Fitting a minibinder to a Fibrobacteraceae UPF0102 protein

This site asks a binder to handle two kinds of chemistry at once. On the target, UPF0102 protein SAMN05720468_11469 from Fibrobacteraceae, a helix and its neighboring strands mix nonpolar side chains with lysine, arginine and glutamine. Covering the nonpolar surface is generally favorable, but any polar group buried along with it needs a partner to replace water. All binding outcomes here are predicted from computed structures of the complex, and nothing is measured.

Target sequence: MNKNPQDINASKTNNKPKGNFVETQASAFLMRQGFKILARNYAYRGGELDIVAQENETIVFVEVKSVWNNQQGNPAARVNRDKQKKIWQTACHFLSTQKEFAPKGFDTPCRFDVLSARMYQKPLTFSHIRNAFEGSQVIPRC

Starting 63-residue minibinder: SLTPAEREVLREGREMVREAIRENGLEEIELPREIDGFRYRFFRDKSGRLYAAVDDAYIYYAQ

Predicted structure:
């Protein structure tokens, strides 16, 4: 049986928050852990930072990944190199332009973390992987 | 004080938690507690699983 509902716009009026559910819970999880949230979905030239957070003096760039099965190992922490490069370039733009949050520019301590969301749990849960990958040579404090 | 991003996270999170409580039939099982400046509420579903909501904006499996 083929179902083709054609009321696309009507179906979005009360259901639109679903698209950001994982990121919103990830941000709230970080706030509960004592982080400040500085920005969400910060975009520059085709790259995006899911969450820009702060722990003490350190700016923490957080990538949120969804894990759809309960297999063990550490593939959820891995961010491929092309994605790392885009994240890193976007982080450079954040540090050099967002003077309210990064007045020291590239002298600002920073790191890159991953939050892995276990989507097969209800409600979902998170694993927080600190220092999940290194920044490029352009960000000296990462 | 909260950043603008934090205010939106809390507003969105409260909507999501309220919906999760309703959709899963969660029943509050004790009085709210404040721990380190965070307000916790605790729930149980019909199967006996335990949940915690933090500031009504983040809900997780509390065991």
């Amino acid at each position: 049986m083929n179902k083709n509902p054609q009321d696309i716009n009507a179906s979005k009026t009360n259901n639109k928050p679903k698209g950001n559910f994982v990121e919103t819970q990830a941000s709230a999880f970080l706030m509960r852990q004592g982080f400040k949230i500085l920005a969400r979905n910060y975009a520059y030239r085709g790259g995006e930072l899911d969450i820009v957070a702060q722990e003490n003096e350190t700016i923490v760039f957080v990538e949120v990944k969804s894990v759809w099965n309960n297999q063990q190992g550490n593939p959820a922490a891995r961010v491929n190199r092309d994605k790392q490069k885009k994240i890193w370039q976007t982080a450079c733009h954040f540090l050099s332009t967002q003077k309210e949050f990064a007045p020291k520019g590239f002298d600002t301590p920073c790191r890159f973390d991953v939050l892995s969301a276990r989507m097969y749990q209800k409600p979902l849960t998170f694993s927080h992987i600190r220092n999940a990958f290194e920044g490029s040579q352009v960000i000296p404090r990462c | 004080s909260l950043t603008p991003a934090e205010r939106e996270v809390l507003r969105e999170g409260r909507e999501m938690v309220r919906e999760a409580i309703r959709e899963n039939g969660l029943e509050e099982i004790e009085l709210p507690r404040e721990i380190d400046g965070f307000r916790y509420r605790f729930f149980r579903d019909k199967s006996g699983r335990l949940y915690a909501a933090v500031d009504d904006a983040y809900i997780y499996y509390a065991q």

Each mutant is built on the best design so far, which I call the template, and is compared with it.

The first mutant combines E to F at position 6, Y to D at position 51 and Y to F at position 60. On the binder's helix, E6 lies against target M31, K36 and I37, forming a salt bridge to K36 and a hydrogen bond to the I37 backbone. On its strands, Y51 rests on target P123, and Y60 grazes target R32 and P123. The variant shows greatly reduced predicted binding, with no reliable bound arrangement. Losing the glutamate's polar bonds is a plausible cause, but the three mutations cannot be separated here.

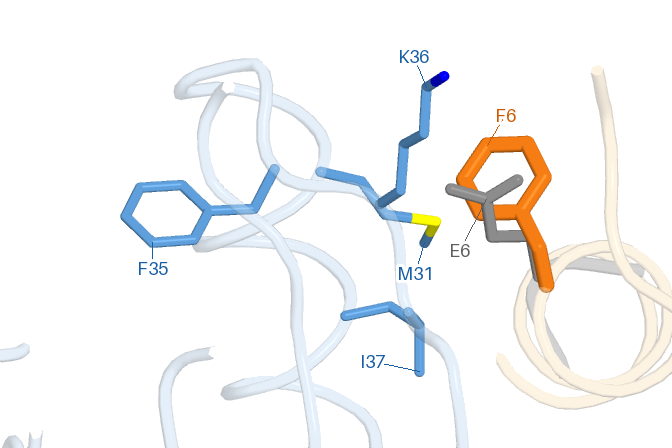
E to F at position 6 near target M31, K36 and I37, with the old side chain gray, the new one orange and target residues blue. These views use one predicted model apiece and draw its polar contacts as dashes; only those that persist from model to model count as bonds in the text.

Next is A to L at position 5, where the binder's helical alanine touches target I37. Against the target, this variant is predicted to perform worse than the template. Leucine reaches target A39 and R40 as well, but binder T3 loses its hydrogen bond to the target I37 backbone, and binder E6 and Y58 lose packing on target K36 and Q25, respectively. The added bulk probably unseats its neighbors.

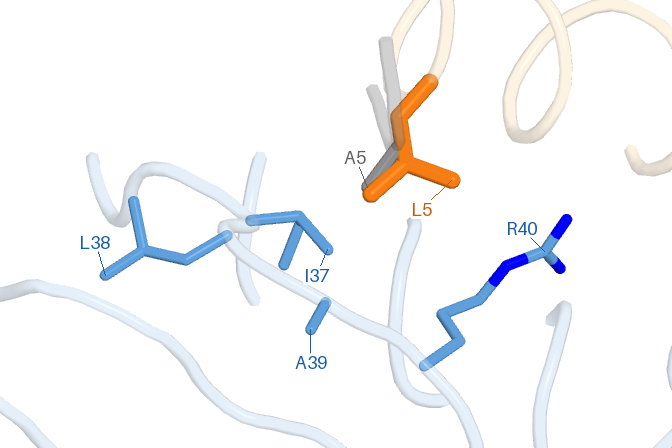
A to L at position 5, with target I37, L38, A39 and R40.

Another mutant carries S to R at position 1, V to G at position 9 and Y to I at position 58. Binder S1 makes a backbone hydrogen bond to target K36, and binder V9 nestles among target S27, A28, M31 and R40. Y58, on the binder's fourth strand, contacts target Q25, A28, F29 and F126. The variant is expected to bind far more weakly than the template, and it has no dependable pose. Glycine could leave a cavity and loosen the helix, while isoleucine gives up an aromatic face, though no single mutation can be blamed.

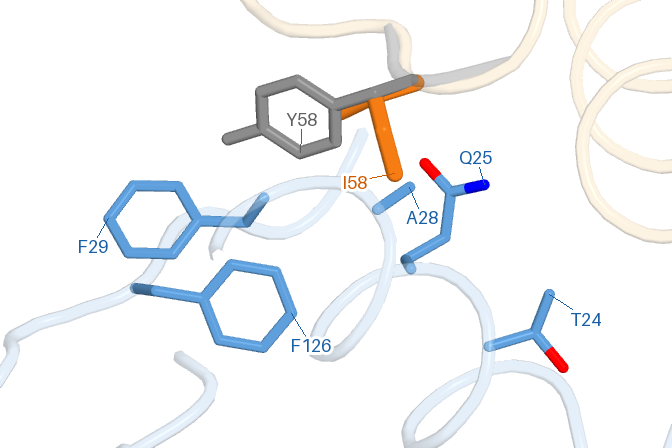
Y to I at position 58, laid onto the template's pose beside target Q25, A28, F29 and F126.

Now take E to H at position 6, A to G at position 57 and Y to M at position 58. In the template, E6 pairs with target K36, A57 makes a backbone hydrogen bond to target Q25, and Y58 covers the patch around target F29. Modeled binding drops sharply. The binder shifts: histidine keeps target M31 and the I37 hydrogen bond but loses the salt bridge, glycine only brushes target Q25, and methionine packs against target A28 alone. Weakening the helix and strand contacts together may explain the size of the drop.

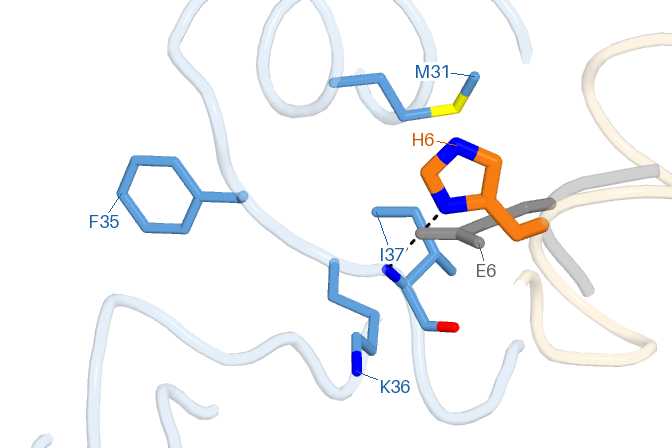
E to H at position 6, with target M31, F35, K36 and I37.

G to R at position 13 changes a binder helix residue that just skims target T24 and Q25. This variant is predicted to perform far worse than the template. No convincing complex forms in the model. My reading is that the two helices approach too closely here to admit arginine, so sparse contact at a glycine need not mean spare room.

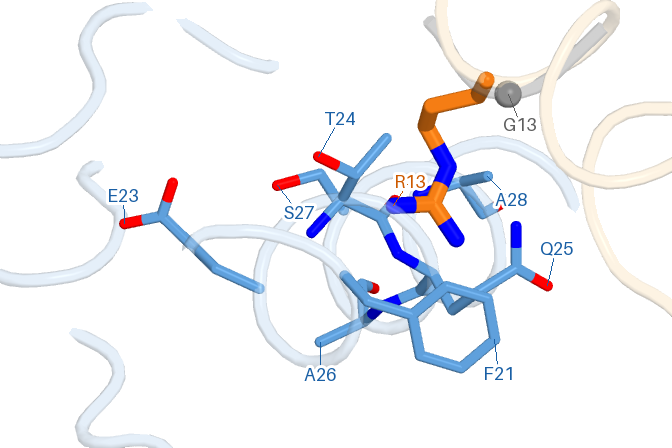
G to R at position 13, laid onto the template's pose near target F21, T24, Q25 and A28.

Y to H at position 58 replaces the ring lying on target Q25, A28, F29 and F126. The expectation is weaker binding than the template. Histidine stays on target A28 and F29 and hydrogen-bonds to Q25, but no longer reaches F126. The hydrogen bonds from binder Y40 to target R32 and from the binder I59 backbone to target Q25 also go. A smaller, more polar ring seems to fill this patch less well.

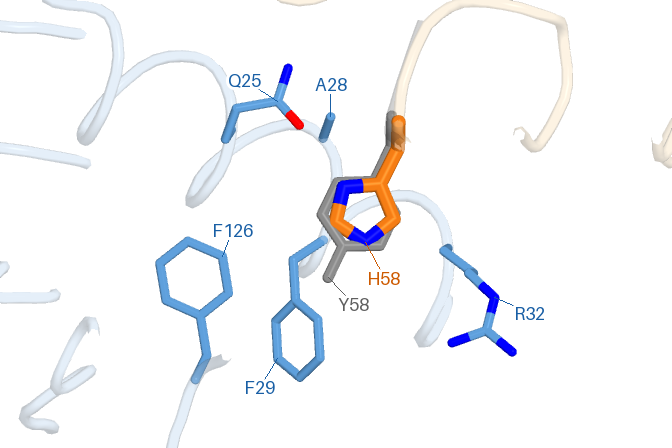
Y to H at position 58, with target Q25, A28, F29, R32 and F126.

Y to N at position 58 swaps the same ring for a short amide. The variant shows reduced predicted binding. Asparagine makes only glancing contact with target Q25, A28, F29 and R32, and the hydrogen bonds from binder Y40 and I59 disappear again. It is probably too short and polar to cover the target's phenylalanines.

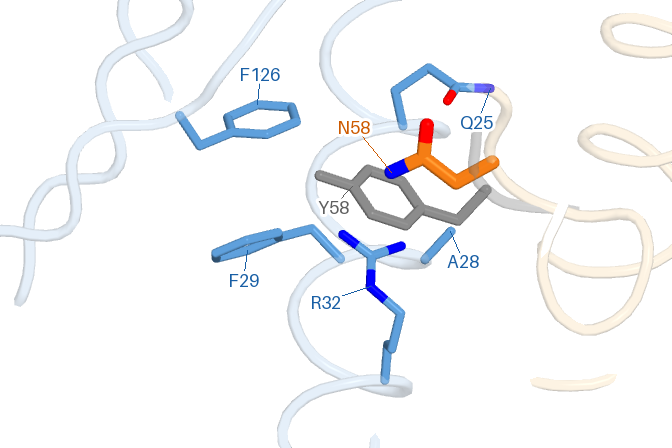
Y to N at position 58, beside target Q25, A28, F29, R32 and F126.

E to R at position 6 reverses the charge of the residue paired with target K36. Against the target, this variant performs far worse than the template in the prediction. The model settles on no trustworthy pose. The likely reason is that a positive group now faces the lysine, in a spot that also has to absorb a longer side chain.

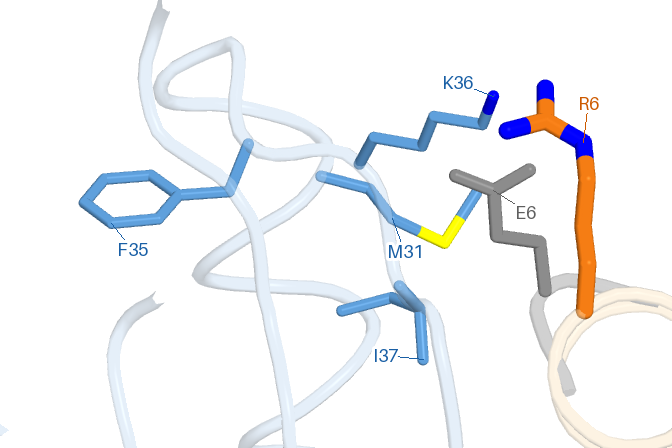
E to R at position 6, with target M31, F35, K36 and I37.

Y to F at position 58 removes only the hydroxyl from the ring on target Q25, A28, F29 and F126. The variant is expected to bind more weakly than the template. Phenylalanine keeps all those packing partners, yet the backbone hydrogen bond from binder I59 to target Q25 is lost. The hydroxyl may help position the strand, although it has no identified bonding partner of its own.

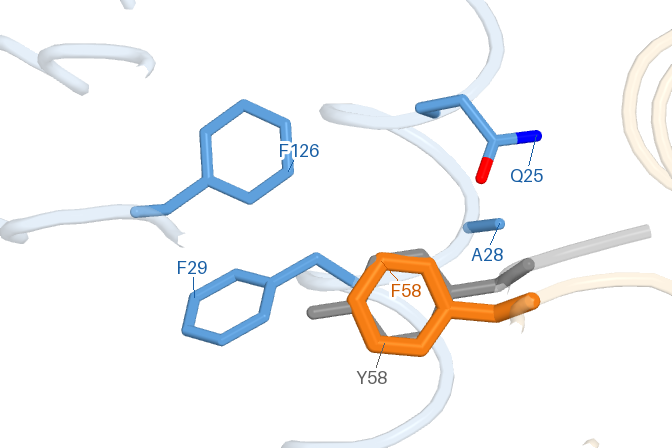
Y to F at position 58, with target Q25, A28, F29 and F126.

E to Q at position 12 neutralizes a binder helix residue that hydrogen-bonds to target T24 and forms a salt bridge with target R40. Predicted binding is essentially unchanged, and the template stays. Glutamine hydrogen-bonds to both partners, while binder Y61 gains packing and a hydrogen bond at target K122. Hydrogen bonding without charge appears to be enough here, though the distant gain may compensate.

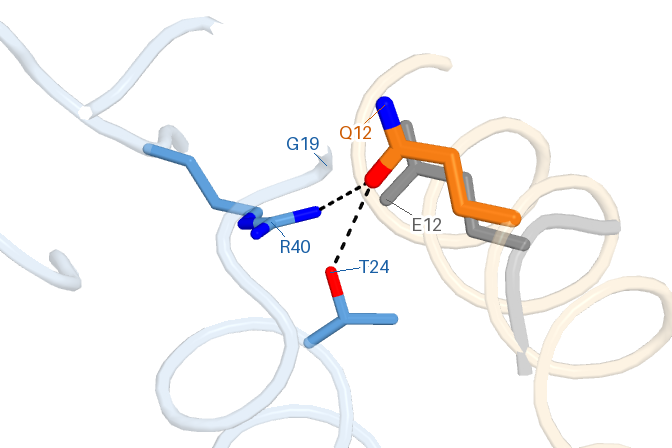
E to Q at position 12, with target G19, T24 and R40.

A to G at position 57, this time alone, trims the strand residue whose backbone bonds to target Q25. The variant is predicted to perform worse than the template. That bond survives, but the pose moves. Binder Y58 trades target A28 for F21, binder Y60 gains target K122, and binder Y40 and Y51 release target R32 and P123, respectively. Glycine's flexibility may let the strand slip.

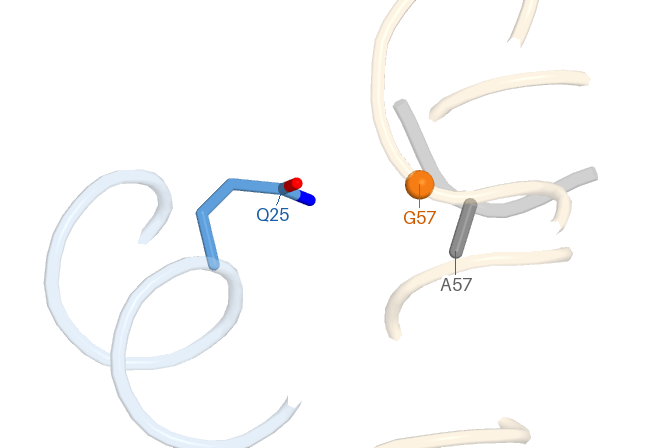
A to G at position 57 near target Q25, with the old binder laid onto the new pose.

E to T at position 6 puts a short, neutral side chain where glutamate meets target M31, K36 and I37. Expect far weaker binding than with the template. Threonine retains the contact with target M31 and the hydrogen bond to I37, but loses K36 and the packing on I37. Binder Y58 also comes off target Q25. Together with the arginine result, this suggests that both reach and negative charge matter.

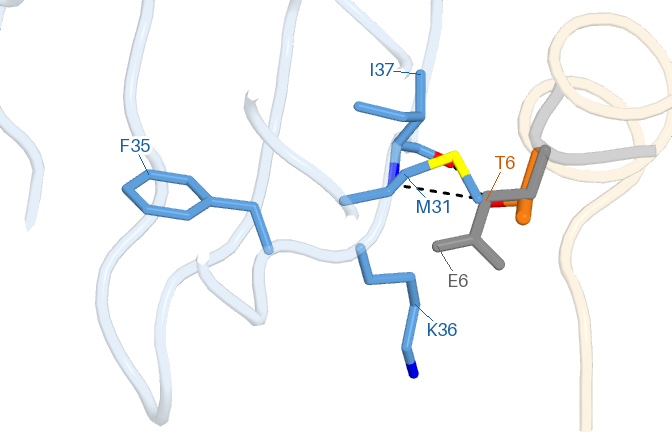
E to T at position 6, with target M31, F35, K36 and I37.

The next mutant joins V to L at position 9, M to L at position 16 and Y to F at position 58. Binder V9 sits against target S27, A28, M31 and R40, binder M16 against target F21 and T24, and binder Y58 on the patch around target F29. Computed binding is greatly reduced, and no credible pose emerges. The position 58 mutation costs less by itself, so one or both leucines probably add to the damage, perhaps through poor shape fit.

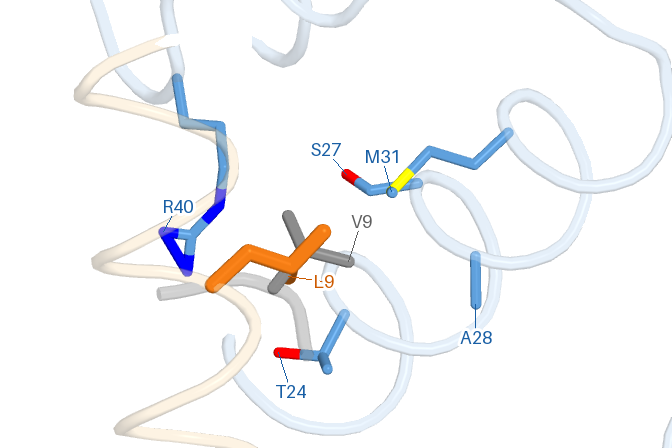
V to L at position 9, with target T24, S27, A28, M31 and R40.

A to W at position 57 adds a large ring where alanine offers a backbone hydrogen bond to target Q25. Against the target, the modeled variant performs worse than the template. Tryptophan lies on target A28, M31 and R32, and some contacts appear elsewhere, but binder positions 57 to 59 all lose their hold on target Q25. The new packing apparently does not repay that loss.

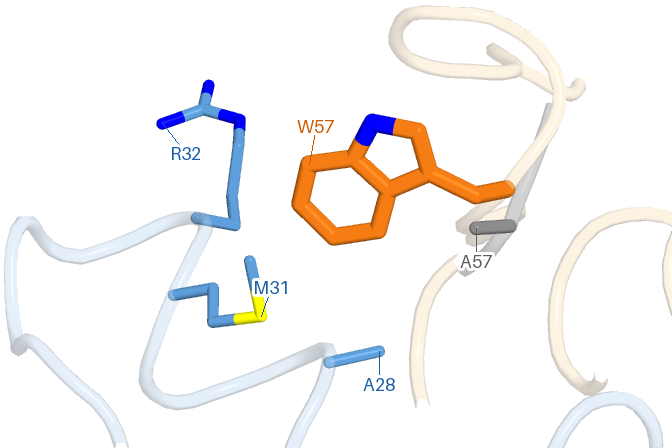
A to W at position 57, with target A28, M31 and R32.

Y to D at position 51, now by itself, replaces the ring resting on target P123. The variant is expected to show weaker binding than the template. Aspartate finds no lasting partner, and the binder shifts so that its D55 forms a salt bridge with target R32 while its V54 leaves that arginine. Aromatic rings stack well on proline, and a small carboxylate is likely a poor substitute.

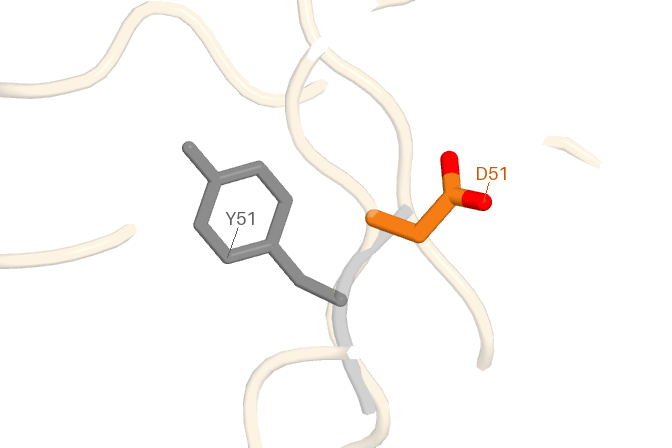
Y to D at position 51, with the old binder laid onto the new pose.

A to I at position 20 enlarges a residue farther along the binder's helix that has no consistent target contact. The variant shows improved predicted binding and becomes the template. Isoleucine packs against target I8 and F21, with no contacts lost elsewhere. It seems to span a gap to nonpolar surface that alanine cannot reach.

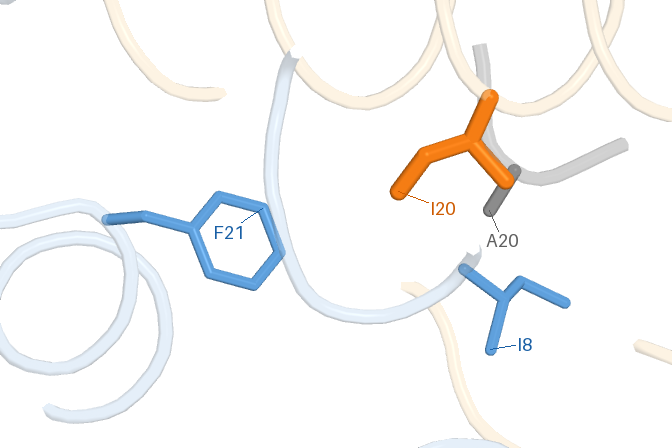
A to I at position 20, with target I8 and F21.

On that background comes N to Y at position 24, where the binder's asparagine, a helical turn farther on, only grazes target I8. This variant is predicted to perform better than the template and replaces it. Tyrosine rests against target K122, plausibly using its ring to cover the lysine's nonpolar stem. That apparently outweighs losing the hydrogen bond from binder I59 to target Q25 and the packing of binder Y61 on target P123.

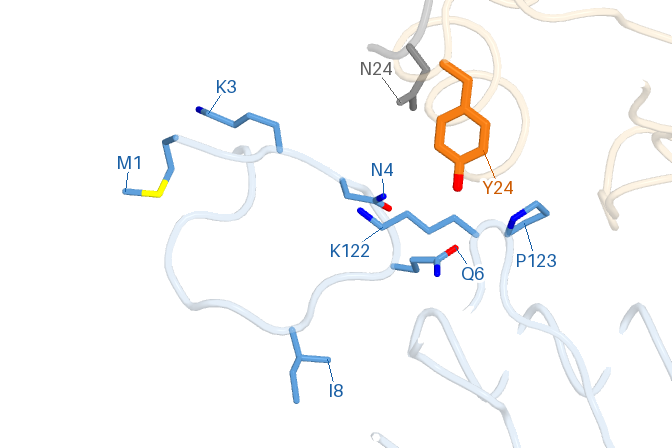
N to Y at position 24, with target residues including I8, K122 and P123.

V to F at position 9 places an aromatic ring where valine sits among target S27, A28, M31 and R40. The variant is expected to bind far more weakly than the template, which is kept. The model cannot place the binder with confidence. Phenylalanine is probably too large, and a closely fitted space would also agree with the combined mutants carrying glycine or leucine here.

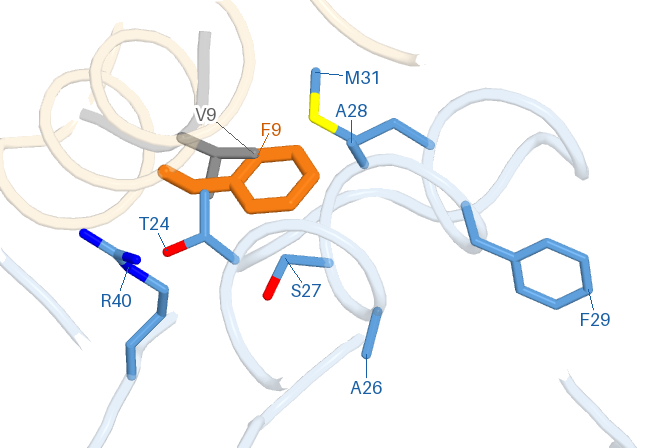
V to F at position 9, laid onto the template's pose near target S27, A28, M31 and R40.

Then consider M to Q at position 16, F to H at position 38 and S to D at position 47. Binder M16 touches target F21 and T24, F38 on the binder's second strand touches target M31 and R32, and S47 in a binder loop has no stable contact. Predicted binding improves, and all three mutations are kept. Glutamine preserves methionine's packing and adds a hydrogen bond to target Q25, histidine keeps only target R32, and aspartate remains without a partner. Binder I59 regains its bond to target Q25, and binder E12 now packs against target T24. The glutamine is an appealing explanation, but no mutant isolates it.

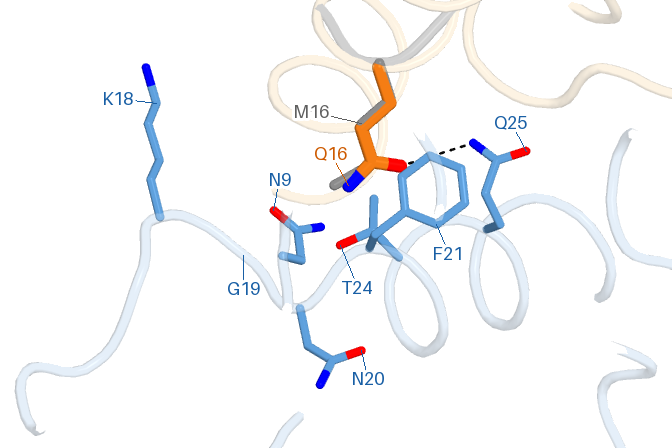
M to Q at position 16, with target residues including F21, T24 and Q25.

That mutant is the best design overall. It carries I20, Y24, Q16, H38 and D47, has a confidently modeled interface, and is predicted to bind far better than the starting design.

Final sequence: SLTPAEREVLREGREQVREIIREYGLEEIELPREIDGHRYRFFRDKDGRLYAAVDDAYIYYAQ

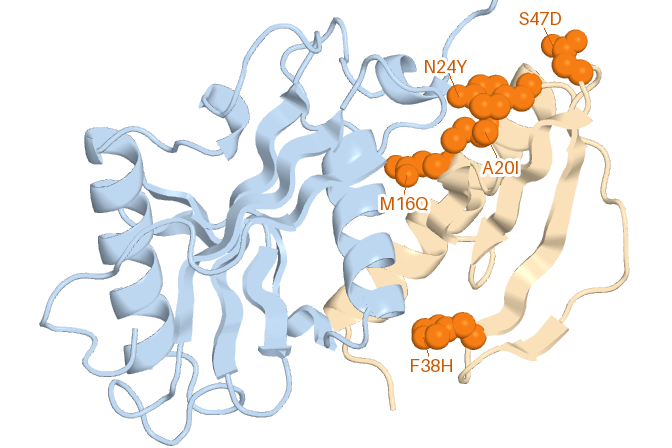
The whole final complex, with the target pale blue, the binder pale orange and side chains that differ from the start as orange spheres.

So what does this target want? Along the binder's helix, the predictions favor glutamate at position 6 to pair with target K36, compact valine at 9 against target A28 and M31, and small residues at 5 and 13. Position 12 accepts glutamate or glutamine as a partner for target T24 and R40. Room for larger side chains lies farther along: isoleucine at 20, which meets target P5 and F21 in the final model, and tyrosine at 24 against target K122. Glutamine at 16 fits beside target Q25, though it is supported only in combination with binder H38 and D47.

On the binder's strands, the predictions favor tyrosine at 58 over target A28, F29 and F126, tyrosine at 51 on target P123, and alanine at 57 with its backbone bonded to target Q25. They argue against removing or reversing the charge at 6, adding bulk at 5, 9 or 13, putting glycine or tryptophan at 57, and giving up either of these tyrosines, even for phenylalanine at 58.